User: Target, the sigma subunit of a eukaryotic AP complex: MIRFLLLQNRQGKTRIAKWFVPLKDEEKRRIEEEVHKAVTSRDSKMANILEYQSHKLVYRRYAGLFFSICIESADNELAHLEAIHLFVEILDHYFDQVCELDLVFNFHKVFLILEEFVLAGELQETSKKAILERLEELDKAPE
Starting minibinder, 77 residues: MDEDLLRFLNNNLDEFENRPELYLDLAEEAGIDKEKIKELFLFAIETMRAFRRAIERGEDLEKLFRKYSRRYRRLTQ
Where do they meet?

Reply: The binder's four helices cover a hydrophobic target patch around L101, V104, F105, F107 and F111, bordered by H108 and charged residues such as K18, D25, K28 and E32. Every structure and binding outcome here is computed, not measured.

User: In binder helix 1, R7 forms salt bridges with target D25 and E32; in helix 3, T47 touches target F107. Is binding diminished in the R7→E + T47→V variant?

Reply: Yes, it is predicted to be diminished. E7 pairs with target K28 and R29 but sits near the like-charged D25, while V47 keeps the F107 contact. Charge reversal may be responsible, though neither mutation is isolated.

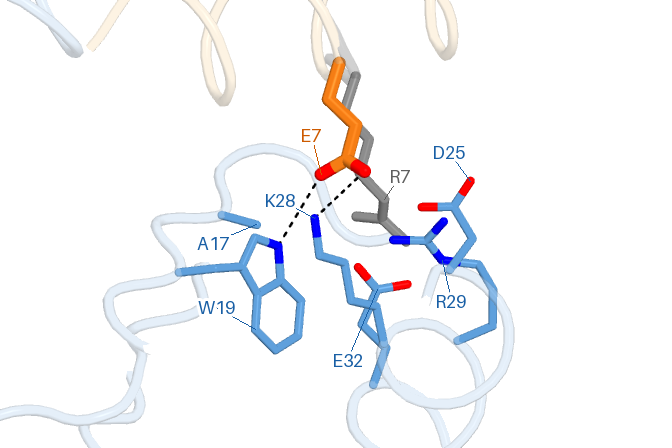
R7→E near target D25, K28, R29 and E32, with the old side chain gray, the new one orange and target residues blue. Only one of the repeated predictions is pictured each time, with dashes for its possible hydrogen bonds; some don't hold up in repeat predictions, and the text doesn't count them.

User: A30, in helix 2, grazes target C99. What happens to binding with A30→P?

Reply: It likely goes down. P30 has no lasting contact, and binder Y23 loses its hydrogen bond to target R15. Proline probably disturbs the helix.

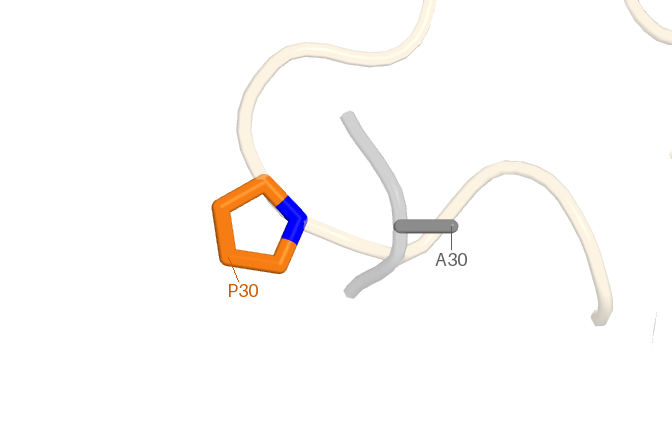
A30→P, with the old binder overlaid on the new pose.

User: F51, in helix 3, rests against target F107 and H108. Is F51→L a favourable change?

Reply: No, it is predicted to be unfavourable. Leucine reaches only F107, suggesting that the larger aromatic ring is needed to reach H108.

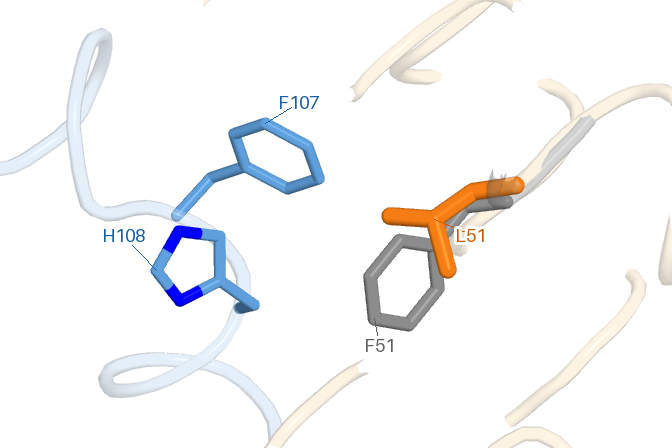
F51→L beside target F107 and H108.

User: In helix 1, E3 pairs with target K28, and F8 lies against target R15, I16, F107 and F111. Would E3→I + F8→L strengthen the grip?

Reply: No, the modelled grip weakens greatly. I3 loses the salt bridge, and L8 keeps only R15 and F111. Lost charge pairing and thinner packing could both contribute.

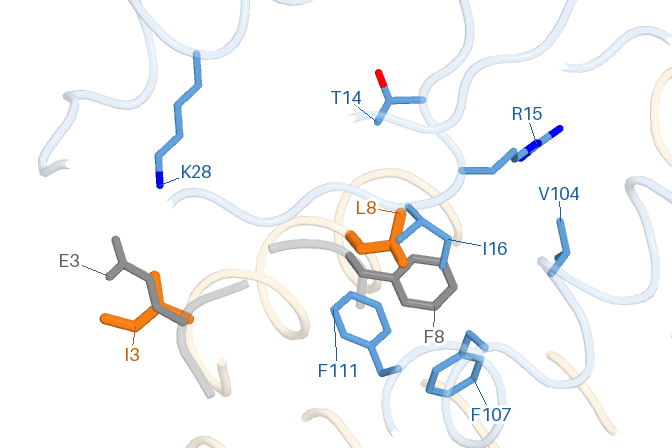
E3→I + F8→L with target R15, I16, K28, F107 and F111.

User: The binder's M1 touches target F111 and E115, and R7 bridges to target D25 and E32. Is binding diminished with M1→E + R7→D?

Reply: Yes, in the prediction. E1 only brushes target K18 and E115, and D7 faces D25 with no salt bridge. Both acidic replacements of R7 accompany a decline, though each has a partner mutation.

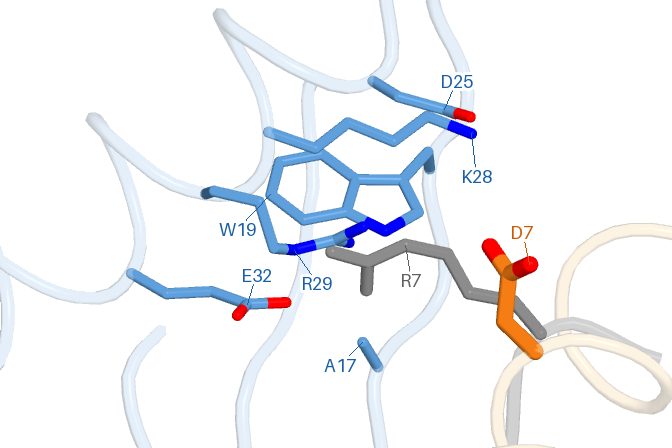
R7→D near target D25, K28 and E32.

User: D4, in helix 1, pairs with target K18 and hydrogen-bonds to the backbone of target W19. What happens with D4→I?

Reply: Predicted binding drops sharply. Isoleucine touches K18 but makes neither polar bond, and the binder's salt bridges from E3 to K28 and R7 to E32 also go. The aspartate seems to anchor this stretch of helix.

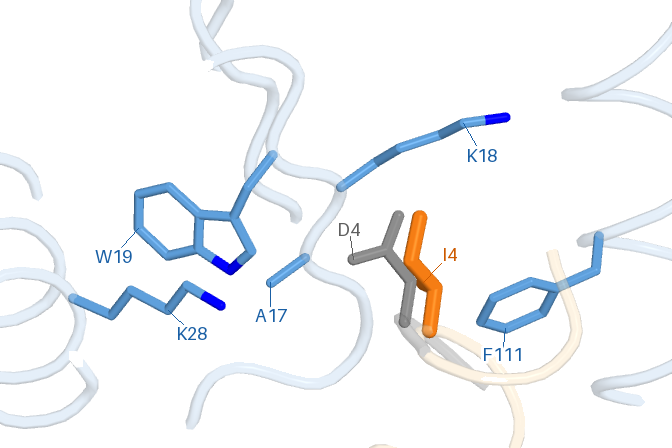
D4→I beside target K18 and W19.

User: F65, in helix 4, leans on target H108 and L112. Is F65→H favourable?

Reply: Yes, it is predicted to be favourable, and it becomes the baseline. H65 keeps both contacts and adds hydrogen bonds to H108's side chain and backbone. A polar ring plausibly suits this edge of the patch, where it can both pack and bond.

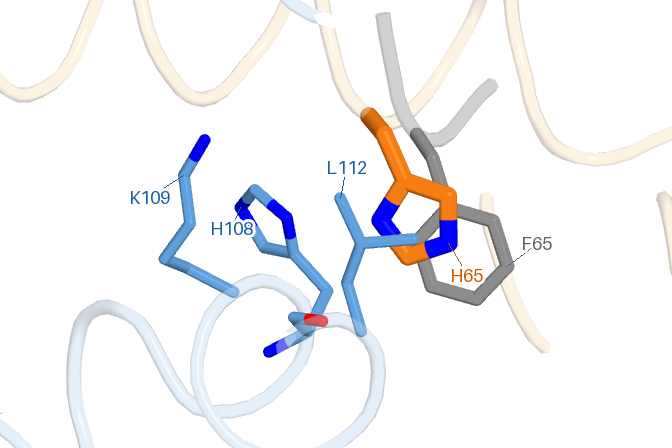
F65→H beside target H108, K109 and L112.

User: R19, in a binder loop, has no regular target contact. Would R19→D strengthen the grip?

Reply: No, predicted binding stays roughly where it was, so the baseline stands. D19 also stays clear of the target, which may be why reversing the charge matters little.

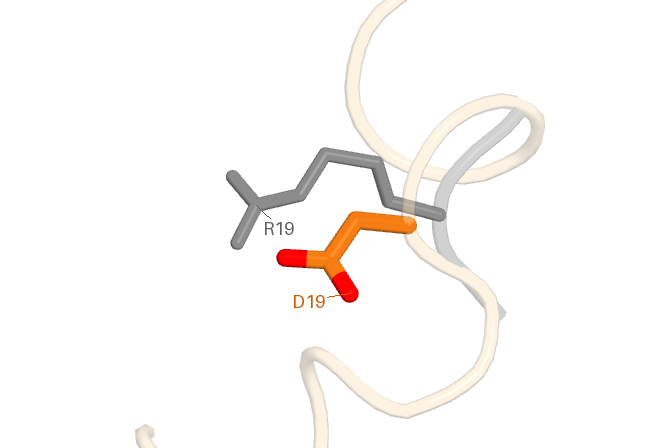
R19→D, with no target residue close enough to draw.

User: E62, in helix 4, just brushes target L138. Is binding diminished with E62→K?

Reply: No, it is predicted to be about the same, and the mutation is not kept. K62 finds no steady partner, so this position appears peripheral.

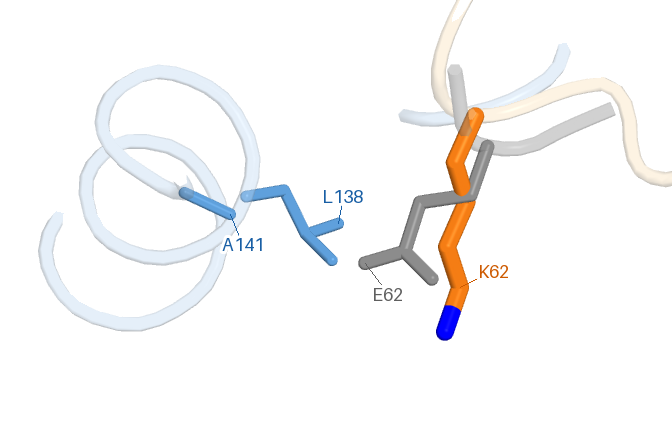
E62→K near target L138 and A141.

User: D4 bonds to target K18 and W19, while Y68, in helix 4, touches target H108. What happens with D4→A + Y68→R?

Reply: Binding likely falls a long way. R68 still touches H108 and A4 still touches K18, but the aspartate's polar bonds are gone. That echoes D4→I, although Y68→R may share the blame.

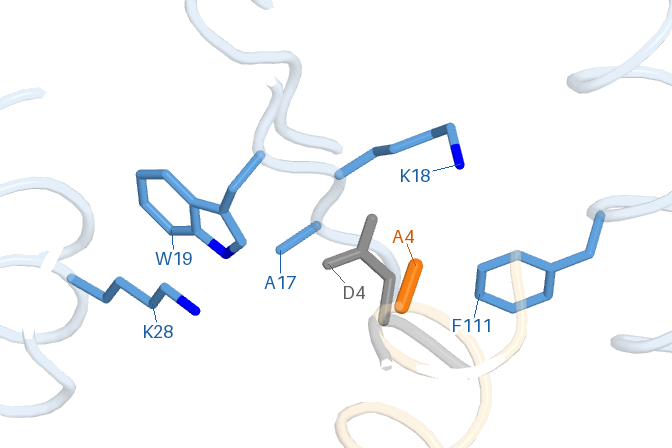
D4→A beside target K18 and W19.

User: In helix 3, L40 meets target F105, and F51 meets target F107 and H108. Is L40→W + F51→N favourable?

Reply: No, the prediction is strongly unfavourable. W40 stays on F105, while N51, like leucine earlier, misses H108. Losing the ring at 51 probably hurts, and tryptophan may crowd position 40.

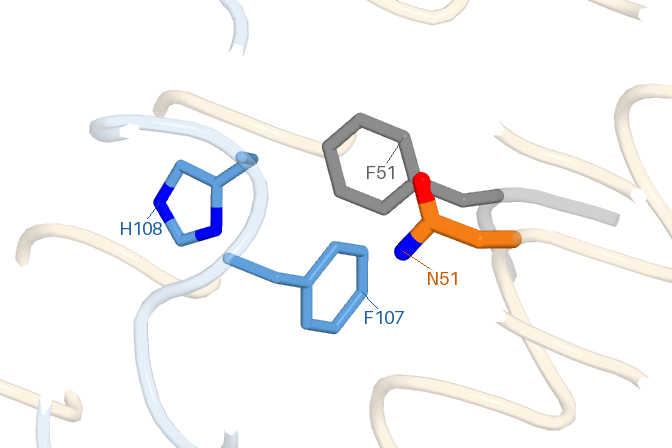
F51→N beside target F107 and H108.

User: Also in helix 3, F43 skims target F105 and I45 has no steady contact. Would F43→T + I45→L strengthen the grip?

Reply: Yes, modelled binding strengthens, and both mutations join H65 in the baseline. Neither new residue holds a target contact, but binder Y23 now packs against target V104 and F105, and binder I32 against target L101, while F51 leaves F107. The helices may settle differently, though neither mutation can be credited alone.

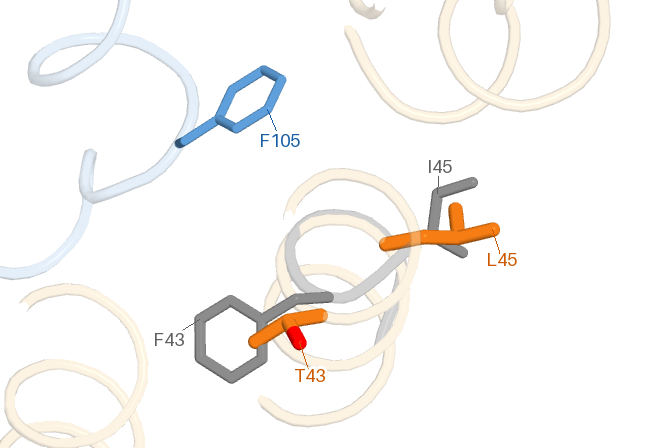
F43→T + I45→L with target F105.

User: L40 still lies against target F105. Is binding diminished with L40→F alone?

Reply: Yes, it is computed to be weaker. F40 keeps that contact, but binder Y23 loses F105 and binder A30 loses target L101. The extra bulk may displace helix 2.

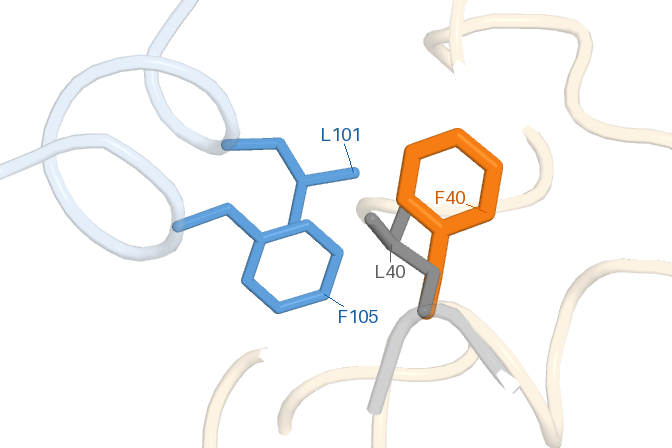
L40→F beside target L101 and F105.

User: L26, in helix 2, sits against target E100, L101 and V104; R70, in helix 4, hydrogen-bonds to the target backbone at D139 and A141. What happens with L26→Y + R70→I?

Reply: Binding likely goes down. Y26 retains only L101, and I70 loses its hold on the target. Either a poorer fit or the missing hydrogen bonds could explain it.

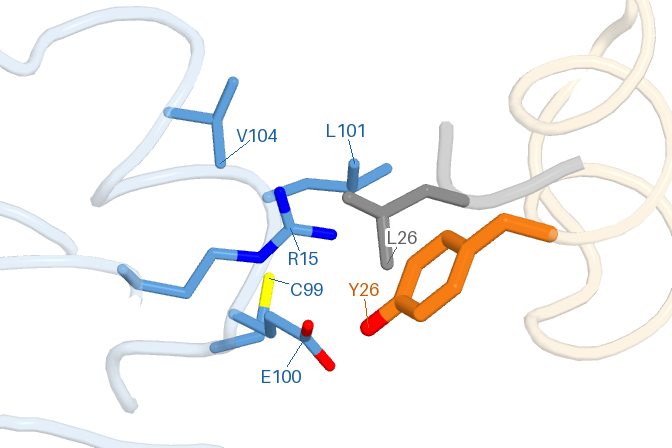
L26→Y near target E100, L101 and V104.

User: Y23, in helix 2, packs against target V104 and F105. Is Y23→F favourable?

Reply: No, it is predicted to be unfavourable. The ring shifts to L101 and V104, and binder F16 also loses F105. The hydroxyl may help position the ring, but it has no steady hydrogen bond to the target in the baseline, so the cause is uncertain.

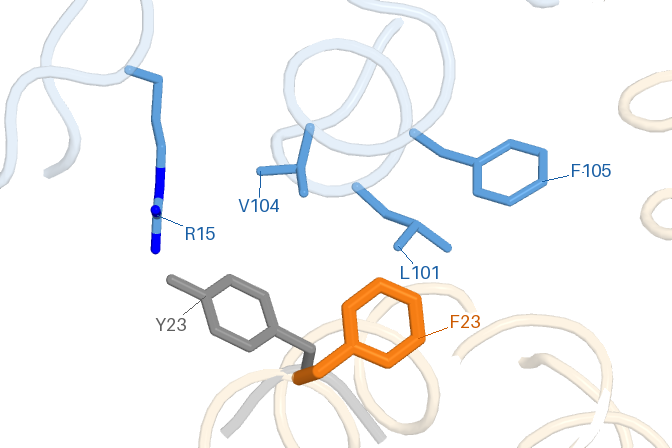
Y23→F near target L101, V104 and F105.

User: L40 touches target F105, and M48, on the same helix, touches target F107. Would L40→F + M48→L strengthen the grip?

Reply: No, the predicted grip is far weaker. F40 adds target L101 and L48 adds F105, yet binder F16 loses V104 and I32 loses L101. The drop exceeds that of L40→F alone, suggesting that flexible methionine fits better at 48, at least alongside F40.

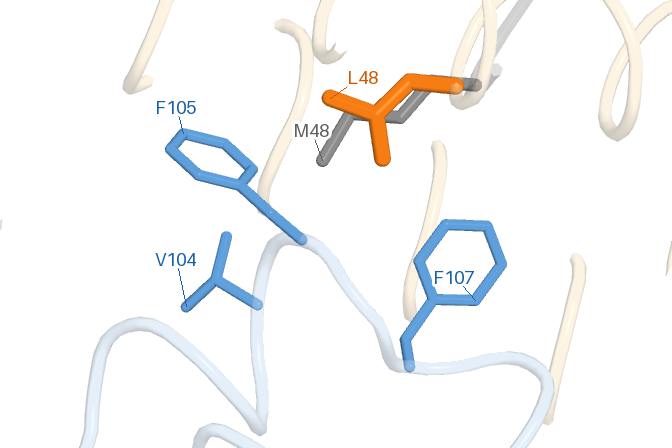
M48→L beside target V104, F105 and F107.

User: Back at E62, which grazes target L138, is binding diminished with E62→D?

Reply: No, it is expected to be essentially undiminished, and the baseline stays. Like lysine, aspartate makes no lasting contact here.

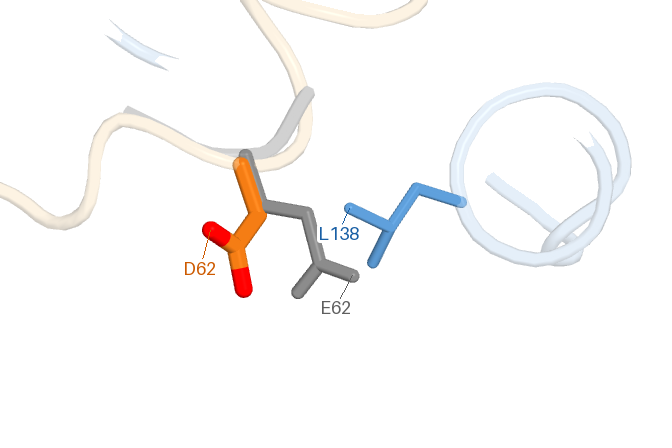
E62→D near target L138.

User: L5, in helix 1, rests on target F107 and F111, and L26 on target E100, L101 and V104. What happens with L5→E + L26→I?

Reply: Binding likely goes down steeply. E5 puts a charge against the same aromatic rings, which is probably costly. I26 loses V104, and binder A30 and I32 lose L101, so both mutations are suspects.

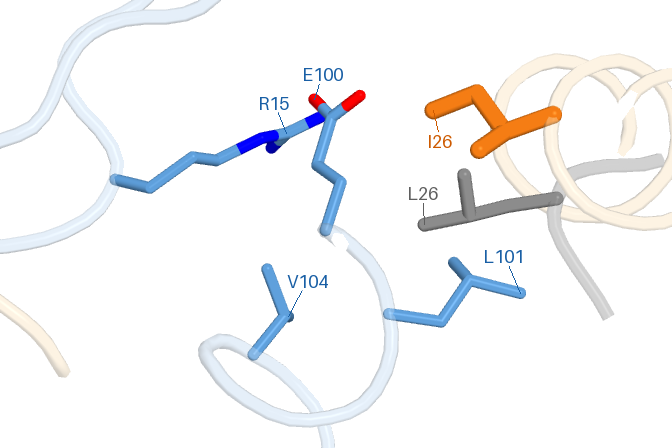
L26→I near target E100, L101 and V104.

User: With L26 on that same patch and T47 on target F107, is L26→I + T47→M favourable?

Reply: No, it is predicted to be very unfavourable. M47 reaches H108 as well as F107, but I26 keeps only L101, and binder A30 and I32 again lose it. This recurrence suggests that isoleucine's branching near the backbone fits poorly, though L26→I never appears alone.

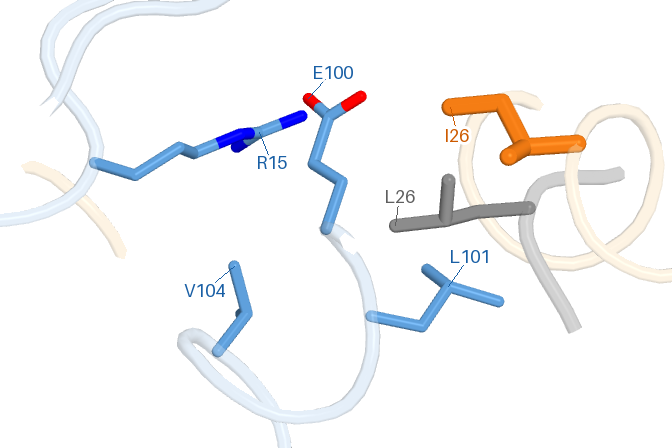
L26→I beside target L101 and V104.

User: Which design is best overall, and what does this target want?

Reply: The best carries F43→T + I45→L + F65→H. It has a confidently modelled interface and is predicted to bind far better than the start.

Final sequence: MDEDLLRFLNNNLDEFENRPELYLDLAEEAGIDKEKIKELFLTALETMRAFRRAIERGEDLEKLHRKYSRRYRRLTQ

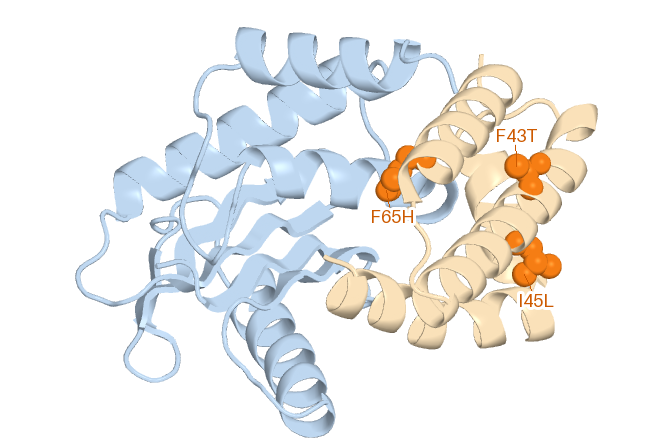
The final complex, with the target pale blue, the binder pale orange and the mutated side chains as orange spheres.

The predictions favour hydrophobic cover over the target's central patch: binder L5, F8 and M48 on F107, L26 on L101 and V104, and Y23 and L40 on F105. Shape matters, with leucine preferred to larger rings at 40, tyrosine to phenylalanine at 23, and phenylalanine to leucine at 51, beside target H108.

At the rim, they favour matched polar groups: aspartate at binder position 4 for target K18 and W19, and histidine at 65 for target H108. Evidence from paired mutations also supports keeping R7 for target D25 and E32, E3 for target K28, and R70 for the backbone at target D139 and A141.

Binder positions 19 and 62 appear tolerant, while T43 with L45 seems to help indirectly. The predictions argue against removing D4 or placing proline at 30 and, less directly, against acids at 5 or 7 and replacing the leucine at 26.